# Substitutions in a minibinder against a ChsH2 OB-fold protein

The target was a ChsH2 C-terminal OB-fold domain-containing protein from Pseudomonadota.

Target sequence: MNPLPSLWGADSPSRLLGSRHIATGELVFPALPGHSPLADQYQVESLAGEGELYSFTIIHPSAKSGINPFALGYLDLEGPVRLFGRLTGGERPLIGGRYRIVADADYGYVFEALEVRP

Starting binder sequence: GPPDDFIVEYASKKDPLRRVTLPGKPSPELLARLEEIPAAERARVRQMFGPENSDAYWYAALFAVLEARR

A model of the two together, with the target as the first chain:
Amino acid sequence: MNPLPSLWGADSPSRLLGSRHIATGELVFPALPGHSPLADQYQVESLAGEGELYSFTIIHPSAKSGINPFALGYLDLEGPVRLFGRLTGGERPLIGGRYRIVADADYGYVFEALEVRP
Amino acid sequence: GPPDDFIVEYASKKDPLRRVTLPGKPSPELLARLEEIPAAERARVRQMFGPENSDAYWYAALFAVLEARR
Repeated sequence: MNPLPSLWGADSPSRLLGSRHIATGELVFPALPGHSPLADQYQVESLAGEGELYSFTIIHPSAKSGINPFALGYLDLEGPVRLFGRLTGGERPLIGGRYRIVADADYGYVFEALEVRP
Repeated sequence: GPPDDFIVEYASKKDPLRRVTLPGKPSPELLARLEEIPAAERARVRQMFGPENSDAYWYAALFAVLEARR
């Protein structure tokens, strides 16, 4: 019985891990576990640390829930590969904006807007 | 009282910003569309909602994921 695979590589600075199909070049996230029957067809590699926001969704739970609105999005990284994740911070999501991938104790990782000025 | 509705705003490079009201219970149609998402990805999305721990928020997030993949 294997535990859930680690999302993050062991390098410094750490990056999320994906698997690149050796024959086709397709990149997927998360990386395949080593015991996967497909593991021999892929090579694990570190993903880019930032990307461009393709889409977002803002959820507004009912007032009764006591839960504040929160945002989710799809981030396009070099590779190419598209990652789903939670957007952090108070700013409105910006389609086409740049976001970095940051480790998070609760969610594993979150997307944080990069400062657009110098 | 009746199930609470919630509001979703979404946008993508393909679609302008839109706002929809969704029922607190997922529709059979939404549930059927969840089968289109790989099980590992569905588990990942459910993990992202752990602190909120609501099936309604889980289904709303999956709805948004499905819309973003269009």

All structures and effects on binding described here were computed rather than measured, and they may be mistaken.

## Valine 65 to tyrosine and alanine 68 to tryptophan

The first variant placed two large aromatic residues in the binder's third helix. In the starting design, which served as the template, Val65 lay against target Tyr74 and Phe84, and Ala68 against Tyr74. Under these substitutions, the predicted affinity hardly moved.

Neither new ring kept a steady contact with the target. Elsewhere, binder Met48, Tyr59 and Phe63 reached target Phe84, Ile59 and Phe56, respectively, while binder Tyr10 left target Thr57. Gains and losses may have cancelled, and the template was retained.

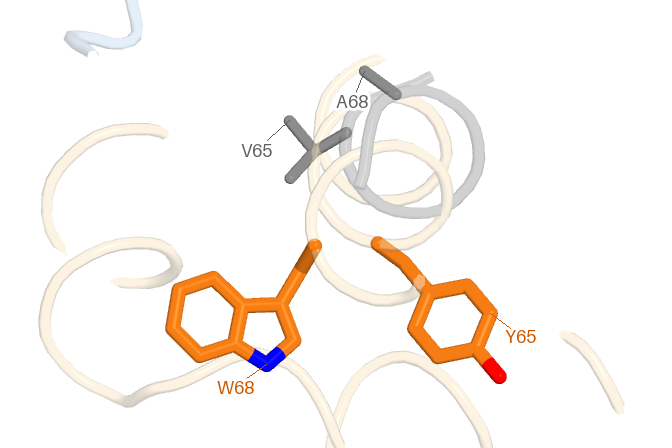
Valine 65 to tyrosine and alanine 68 to tryptophan, with the old binder laid onto the new pose; close-ups show old side chains gray, new ones orange and target residues blue, though none is near enough here. These views use one predicted model apiece and draw its polar contacts as dashes; the discussion ignores those that don't recur across predictions.

## Methionine 48 to glutamate

Met48, in the binder's second helix, rested on target Gly85, Arg86 and Tyr107. Once glutamate took its place, binding was expected to stay level with the template.

Glu48 only grazed target Tyr107 and formed no salt bridge with Arg86, while binder Val8 lost contact with target Ile59. The contacts did not explain why these losses were tolerated. Methionine stayed.

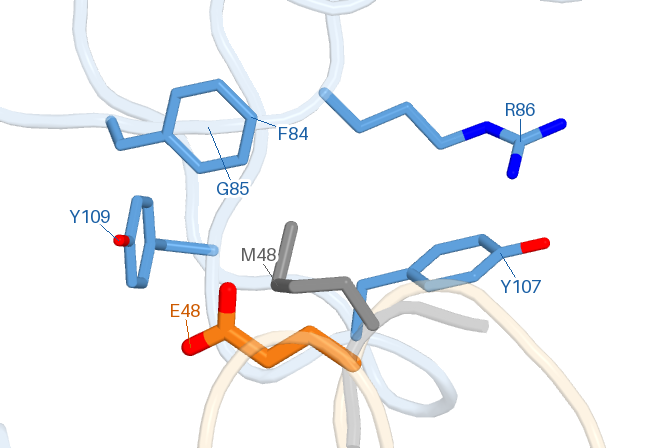
Methionine 48 to glutamate, with target Phe84, Gly85, Arg86, Tyr107 and Tyr109.

## Alanine 68 to isoleucine

Near the end of the third helix, binder Ala68 touched only target Tyr74. Per the model, isoleucine here probably enhanced recognition of the target.

Ile68 kept that contact and extended to target Ser55. In the second helix, Arg44 and Met48 settled against target Phe84, and Met48 gained a backbone hydrogen bond to target Arg86. A medium-sized aliphatic group likely filled space that alanine left open, whereas tryptophan, tried only alongside Tyr65, may have been too bulky. This variant became the template.

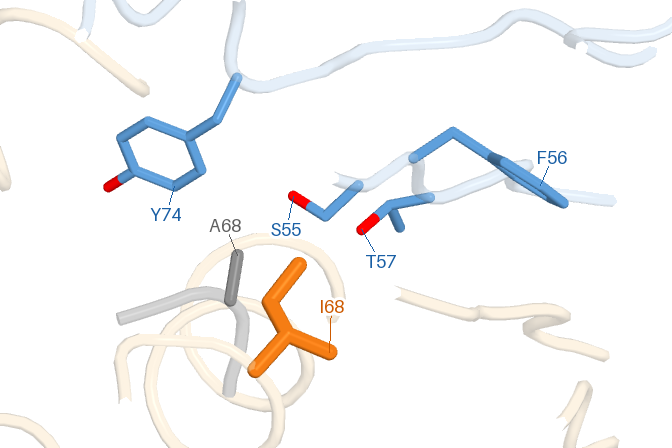
Alanine 68 to isoleucine, with target Ser55, Phe56, Thr57 and Tyr74.

## Glutamate 41 to phenylalanine and glutamate 52 to phenylalanine

Binder Glu41, in the second helix, was hydrogen-bonded to target Tyr74. Binder Glu52, in the following loop, touched target Ile67 and formed a salt bridge with Arg86. With both changed to phenylalanine, the modelled affinity seemed lower than the template's.

Phe41 merely brushed target Tyr74, although Phe52 lay against target Ile67, Phe70 and Arg86. Binder Arg44 and Met48 lost their packing with target Phe84 and Arg86, respectively, and binder Arg70 lost a backbone hydrogen bond to target Tyr54. The added nonpolar surface apparently did not repay the lost interactions, but neither substitution could be blamed alone. Both were dropped.

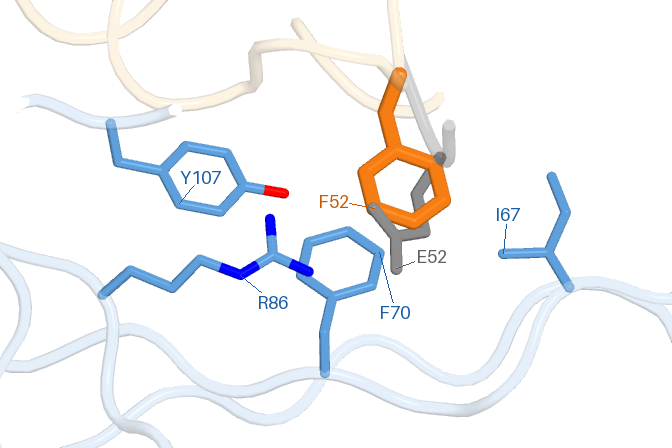
Glutamate 52 to phenylalanine, with target Ile67, Phe70, Arg86 and Tyr107.

## Phenylalanine 6 to leucine

Phe6, early in the binder's first strand, leaned on target Pro61. Binding with leucine at this position was predicted to hold.

Leu6 met the same proline, although binder Arg44 drew away from target Phe84. Aromatic rings often stack well on proline, but an aliphatic group seemed sufficient here. The template kept phenylalanine.

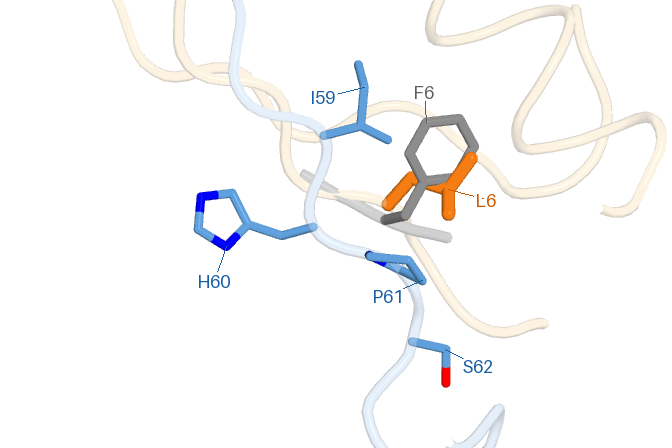
Phenylalanine 6 to leucine, with target Ile59, His60, Pro61 and Ser62.

## Valine 8 to serine

Binder Val8 touched target Ile59 and sat between two residues whose backbones were hydrogen-bonded to the target's strand. For the binder carrying serine here, the computed association was disfavored relative to the template.

Ser8 made only glancing contact with target Thr57, Ile58 and Ile59. Valine is hydrophobic and branched at the β-carbon, which suits both a strand and an isoleucine neighbor. The small, polar serine probably gave up both advantages, and it was not carried forward.

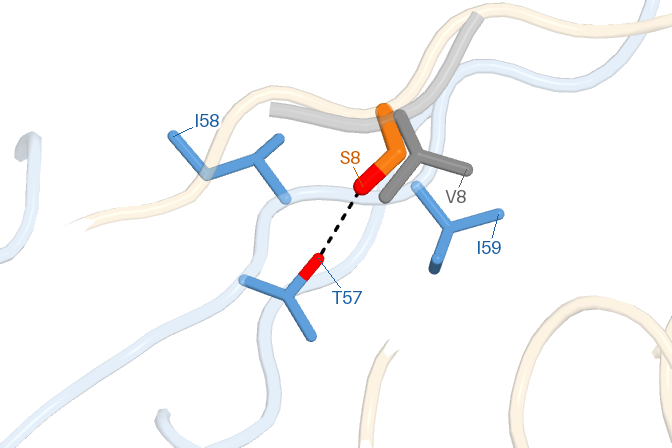
Valine 8 to serine, with target Thr57, Ile58 and Ile59.

## Phenylalanine 49 to glutamine

In the template, Phe49 of the binder's second helix lay against target Phe70. Under the change to glutamine, the predicted affinity moved upward.

Gln49 still reached target Phe70 and added a backbone hydrogen bond to target Arg86, while binder Glu52 lost its salt bridge to that arginine. Removing the bulky ring may have let this end of the helix sit more favorably against the target, with no need for an aromatic pair. This variant became the template.

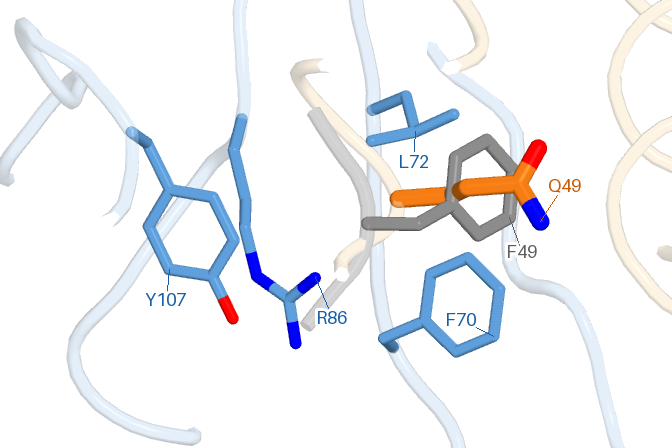
Phenylalanine 49 to glutamine, with target Phe70, Leu72, Arg86 and Tyr107.

## Aspartate 4 to glutamine

Asp4, in the binder's N-terminal loop, touched target Ser62 and Lys64, forming a hydrogen bond with the first and a salt bridge with the second. Once glutamine was introduced, binding was expected to remain about equal to the template's.

Gln4 preserved only the hydrogen bond. Salt bridges in loops often compete with water, which might explain why losing this one cost so little. Aspartate was retained.

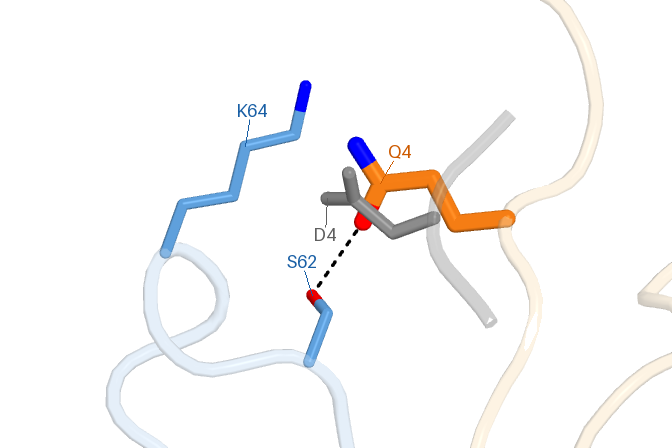
Aspartate 4 to glutamine, with target Ser62 and Lys64.

## Alanine 11 to arginine and glutamine 49 to valine

Ala11, in the binder's first strand, touched target Phe56 and paired with its backbone. Binder Gln49 contacted target Phe70 and Arg86. According to the model, arginine at 11 together with valine at 49 probably improved recognition.

Arg11 kept alanine's interactions and also reached target Ile95, plausibly through the aliphatic part of its long side chain. Val49 preserved both the packing and the backbone hydrogen bond, so neither required glutamine's amide.

Elsewhere, binder Glu52 gained a hydrogen bond to target Tyr107, and binder Arg69 a backbone hydrogen bond to target Arg82. Binder Tyr57 exchanged target Ile67 for Ile59, and binder Lys13 lost its packing against target Glu52. The benefit could not be assigned to either substitution, and both entered the template.

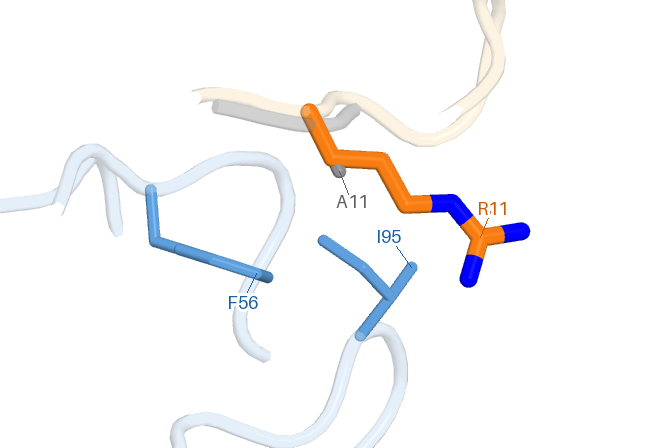
Alanine 11 to arginine, with target Phe56 and Ile95.

## Aspartate 4 to arginine

This substitution reversed the charge of binder Asp4, which still engaged target Ser62 and Lys64. The variant's computed affinity appeared about the same as the template's.

Arg4 rested on both residues without the former hydrogen bond or salt bridge, and other contacts shifted in both directions. As with glutamine, the result suggested that a negative charge mattered little here. The template was unchanged.

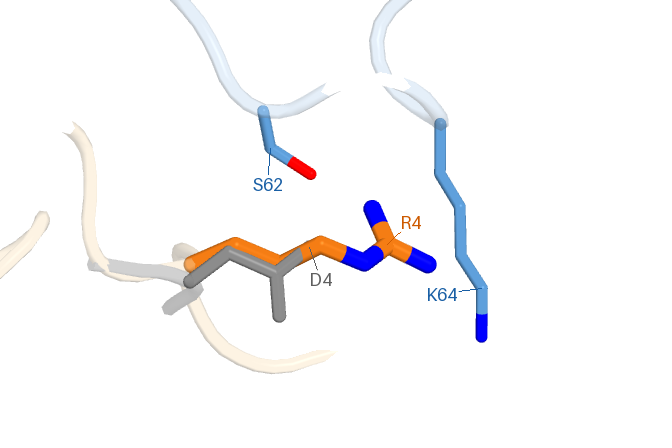
Aspartate 4 to arginine, with target Ser62 and Lys64.

## Isoleucine 7 to leucine

Ile7, in the binder's first strand, lay against target His60 and was hydrogen-bonded to it backbone to backbone. Binding with leucine was predicted to hold steady.

Leu7 reproduced both interactions. Binder Phe6 also reached target Ile59, and binder Tyr57 formed a hydrogen bond to the backbone of target Ser62, without evident benefit. The strand pairing probably mattered more than where the side chain branched. Isoleucine stayed.

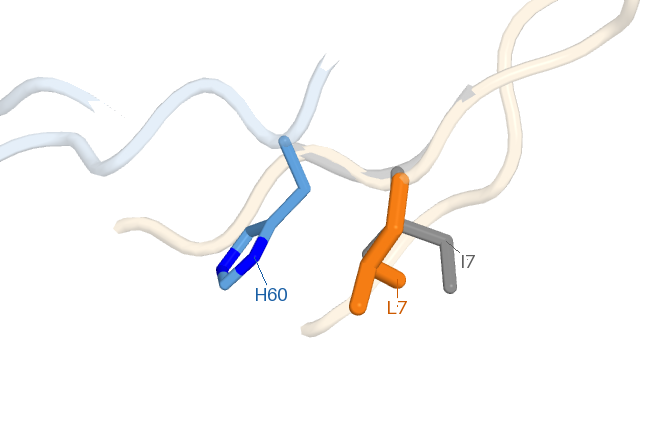
Isoleucine 7 to leucine, with target His60.

## Lysine 13 to tryptophan

Lys13, in the loop after the binder's first strand, formed a salt bridge with target Glu52, touched target Tyr54 and Ile95, and paired with the Tyr54 backbone. For the binder carrying tryptophan, association was predicted to be less favorable than for the template.

Trp13 kept everything except the salt bridge. Binder Lys14, however, left target Tyr54, and binder Glu52 and Asn53 lost their contacts with target Tyr107 and Phe70, respectively. The rigid indole may have disturbed the loop and the binder's wider fit. Lysine was retained.

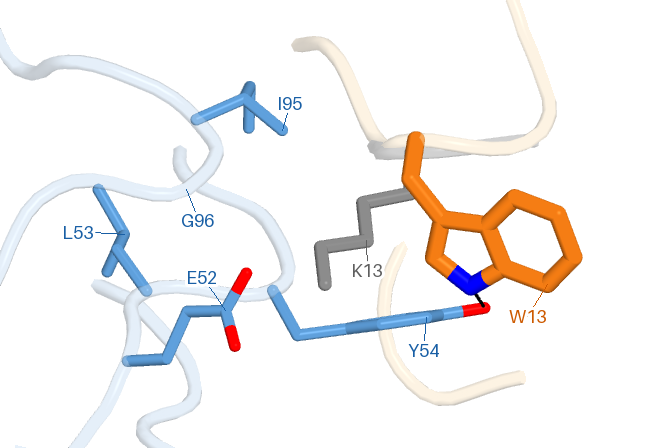
Lysine 13 to tryptophan, with target Glu52, Tyr54 and Ile95.

## Phenylalanine 6 to isoleucine

Binder Phe6, still resting on target Pro61, was next replaced by a β-branched residue. Per the model, isoleucine probably left recognition intact.

Ile6 lost the proline contact and only skimmed target Ile59 and His60. Binder Asn53, Tyr57 and Arg69 also lost contacts, and why this carried no penalty was unclear. Together with the leucine variant, the result suggested a permissive position. The template kept Phe6.

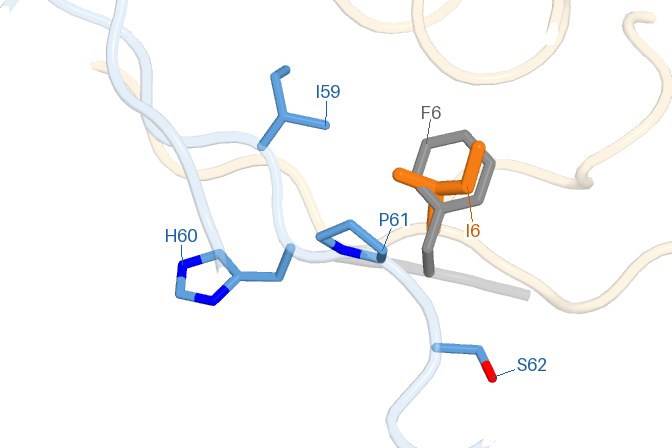
Phenylalanine 6 to isoleucine, with target Ile59, His60, Pro61 and Ser62.

## Lysine 13 to glutamate

Binder Lys13, the salt-bridge partner of target Glu52, was given the opposite charge. Once glutamate was in place, binding was expected to stay level with the template.

Glu13 sat near the like-charged target residue, yet preserved the backbone pairing with target Tyr54 and the packing against Tyr54 and Ile95. Binder Arg69 lost its bond to target Arg82. The salt bridge thus seemed dispensable, making bulk a likelier cause of tryptophan's penalty than loss of charge. Lysine stayed.

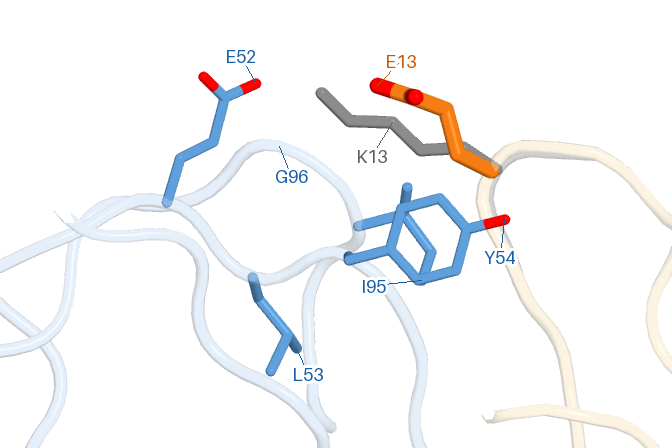
Lysine 13 to glutamate, with target Glu52, Tyr54 and Ile95.

## Asparagine 53 to phenylalanine

Asn53, in the loop between the binder's second and third helices, touched target Phe70. With phenylalanine there, the modelled affinity seemed to match the template's.

Phe53 lay against target Ile67 instead. Trading one contact for another apparently brought no net advantage, despite the greater hydrophobic surface, and asparagine was kept.

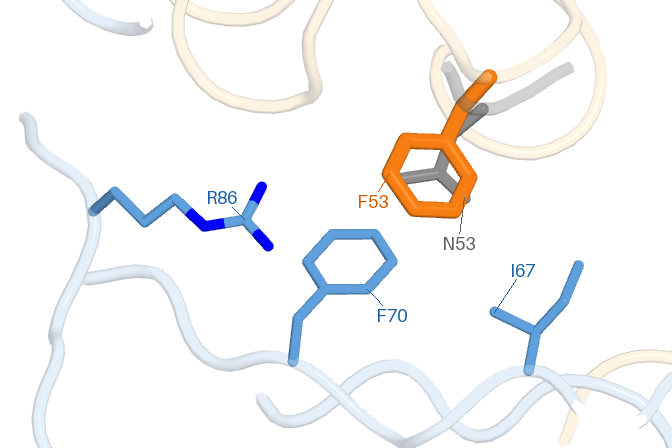
Asparagine 53 to phenylalanine, with target Ile67, Phe70 and Arg86.

## Leucine 17 to isoleucine

Leu17, in a binder loop, rested on target Phe56. Binding with isoleucine was computed to hold.

Ile17 met the same residue, as might be expected of an equally hydrophobic isomer. Binder Phe6 and Lys13 gained packing while binder Glu9 and Ile68 lost backbone hydrogen bonds, changes that may have offset one another. The template kept leucine.

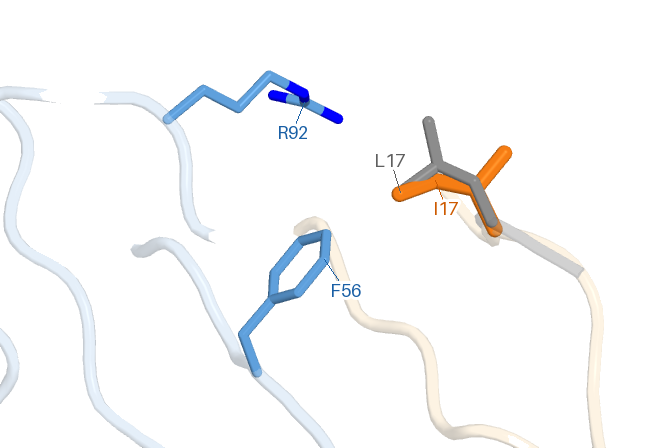
Leucine 17 to isoleucine, with target Phe56 and Arg92.

## Tyrosine 57 to aspartate

Tyr57, in the binder's third helix, lay against target Ile59 and Pro61. For the binder carrying aspartate, the predicted association was on par with the template.

Asp57 touched both residues and also target Phe70. Binder Lys13 and Arg44 gained packing against target Glu52 and Leu7, respectively, while binder Glu9 lost several contacts along the target's strand. The aromatic ring appeared unnecessary, although the contacts did not show why a charge was tolerated among nonpolar neighbors. Tyrosine was retained.

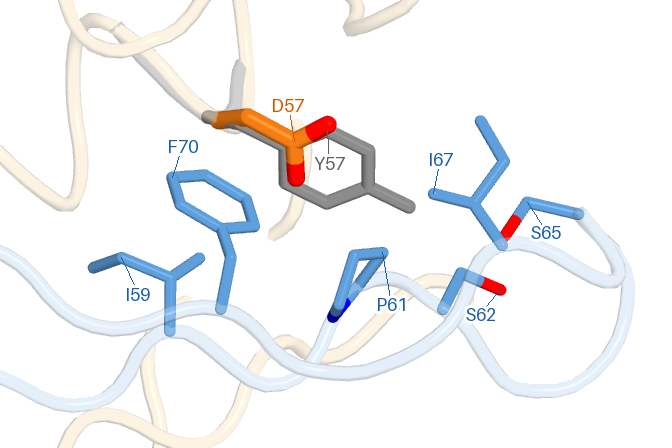
Tyrosine 57 to aspartate, with target residues including Ile59, Pro61 and Phe70.

## The resulting design and what the predictions favor

The best design overall was the variant that introduced Arg11 and Val49. It differed from the start by alanine 11 to arginine, phenylalanine 49 to valine and alanine 68 to isoleucine. Its predicted binding was far better than that of the start, and its interface was modelled with confidence.

Final binder sequence: GPPDDFIVEYRSKKDPLRRVTLPGKPSPELLARLEEIPAAERARVRQMVGPENSDAYWYAALFAVLEIRR

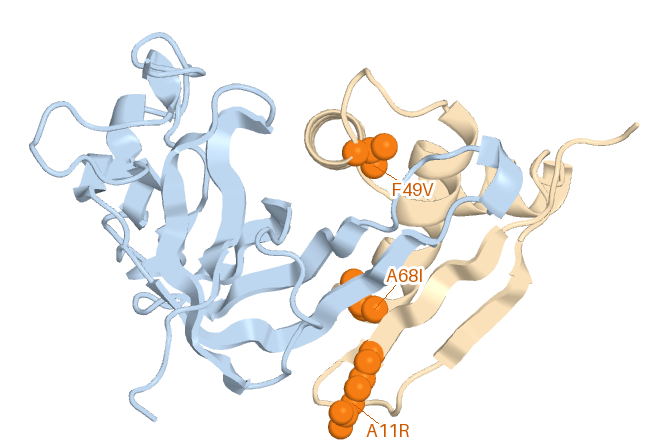
The whole final complex, with the target pale blue, the binder pale orange and the side chains that differ from the start as orange spheres.

The predictions favored a binder whose first strand and adjoining loop paired with the target's backbone, through binder positions 7, 9, 11 and 13 opposite target His60, Ile58, Phe56 and Tyr54. Along this edge, they preferred hydrophobic valine at position 8, against target Ile59. Arginine at 11 reached target Ile95, although its benefit was seen only together with Val49.

The helices supplied the rest of the main interface. A medium-sized aliphatic residue was favored at binder position 68, against target Ser55 and Tyr74. At position 49, the favored designs carried something smaller than phenylalanine that touched target Phe70 and allowed a backbone hydrogen bond to Arg86. Binder positions 4, 6, 7, 17, 48, 53 and 57 tolerated the substitutions tried, and the charges at 4 and 13 could each be reversed.

The predictions argued against a small polar residue at position 8, a bulky indole at 13, and the joint replacement of binder Glu41 and Glu52 by phenylalanine. No variant that introduced an aromatic ring improved predicted binding.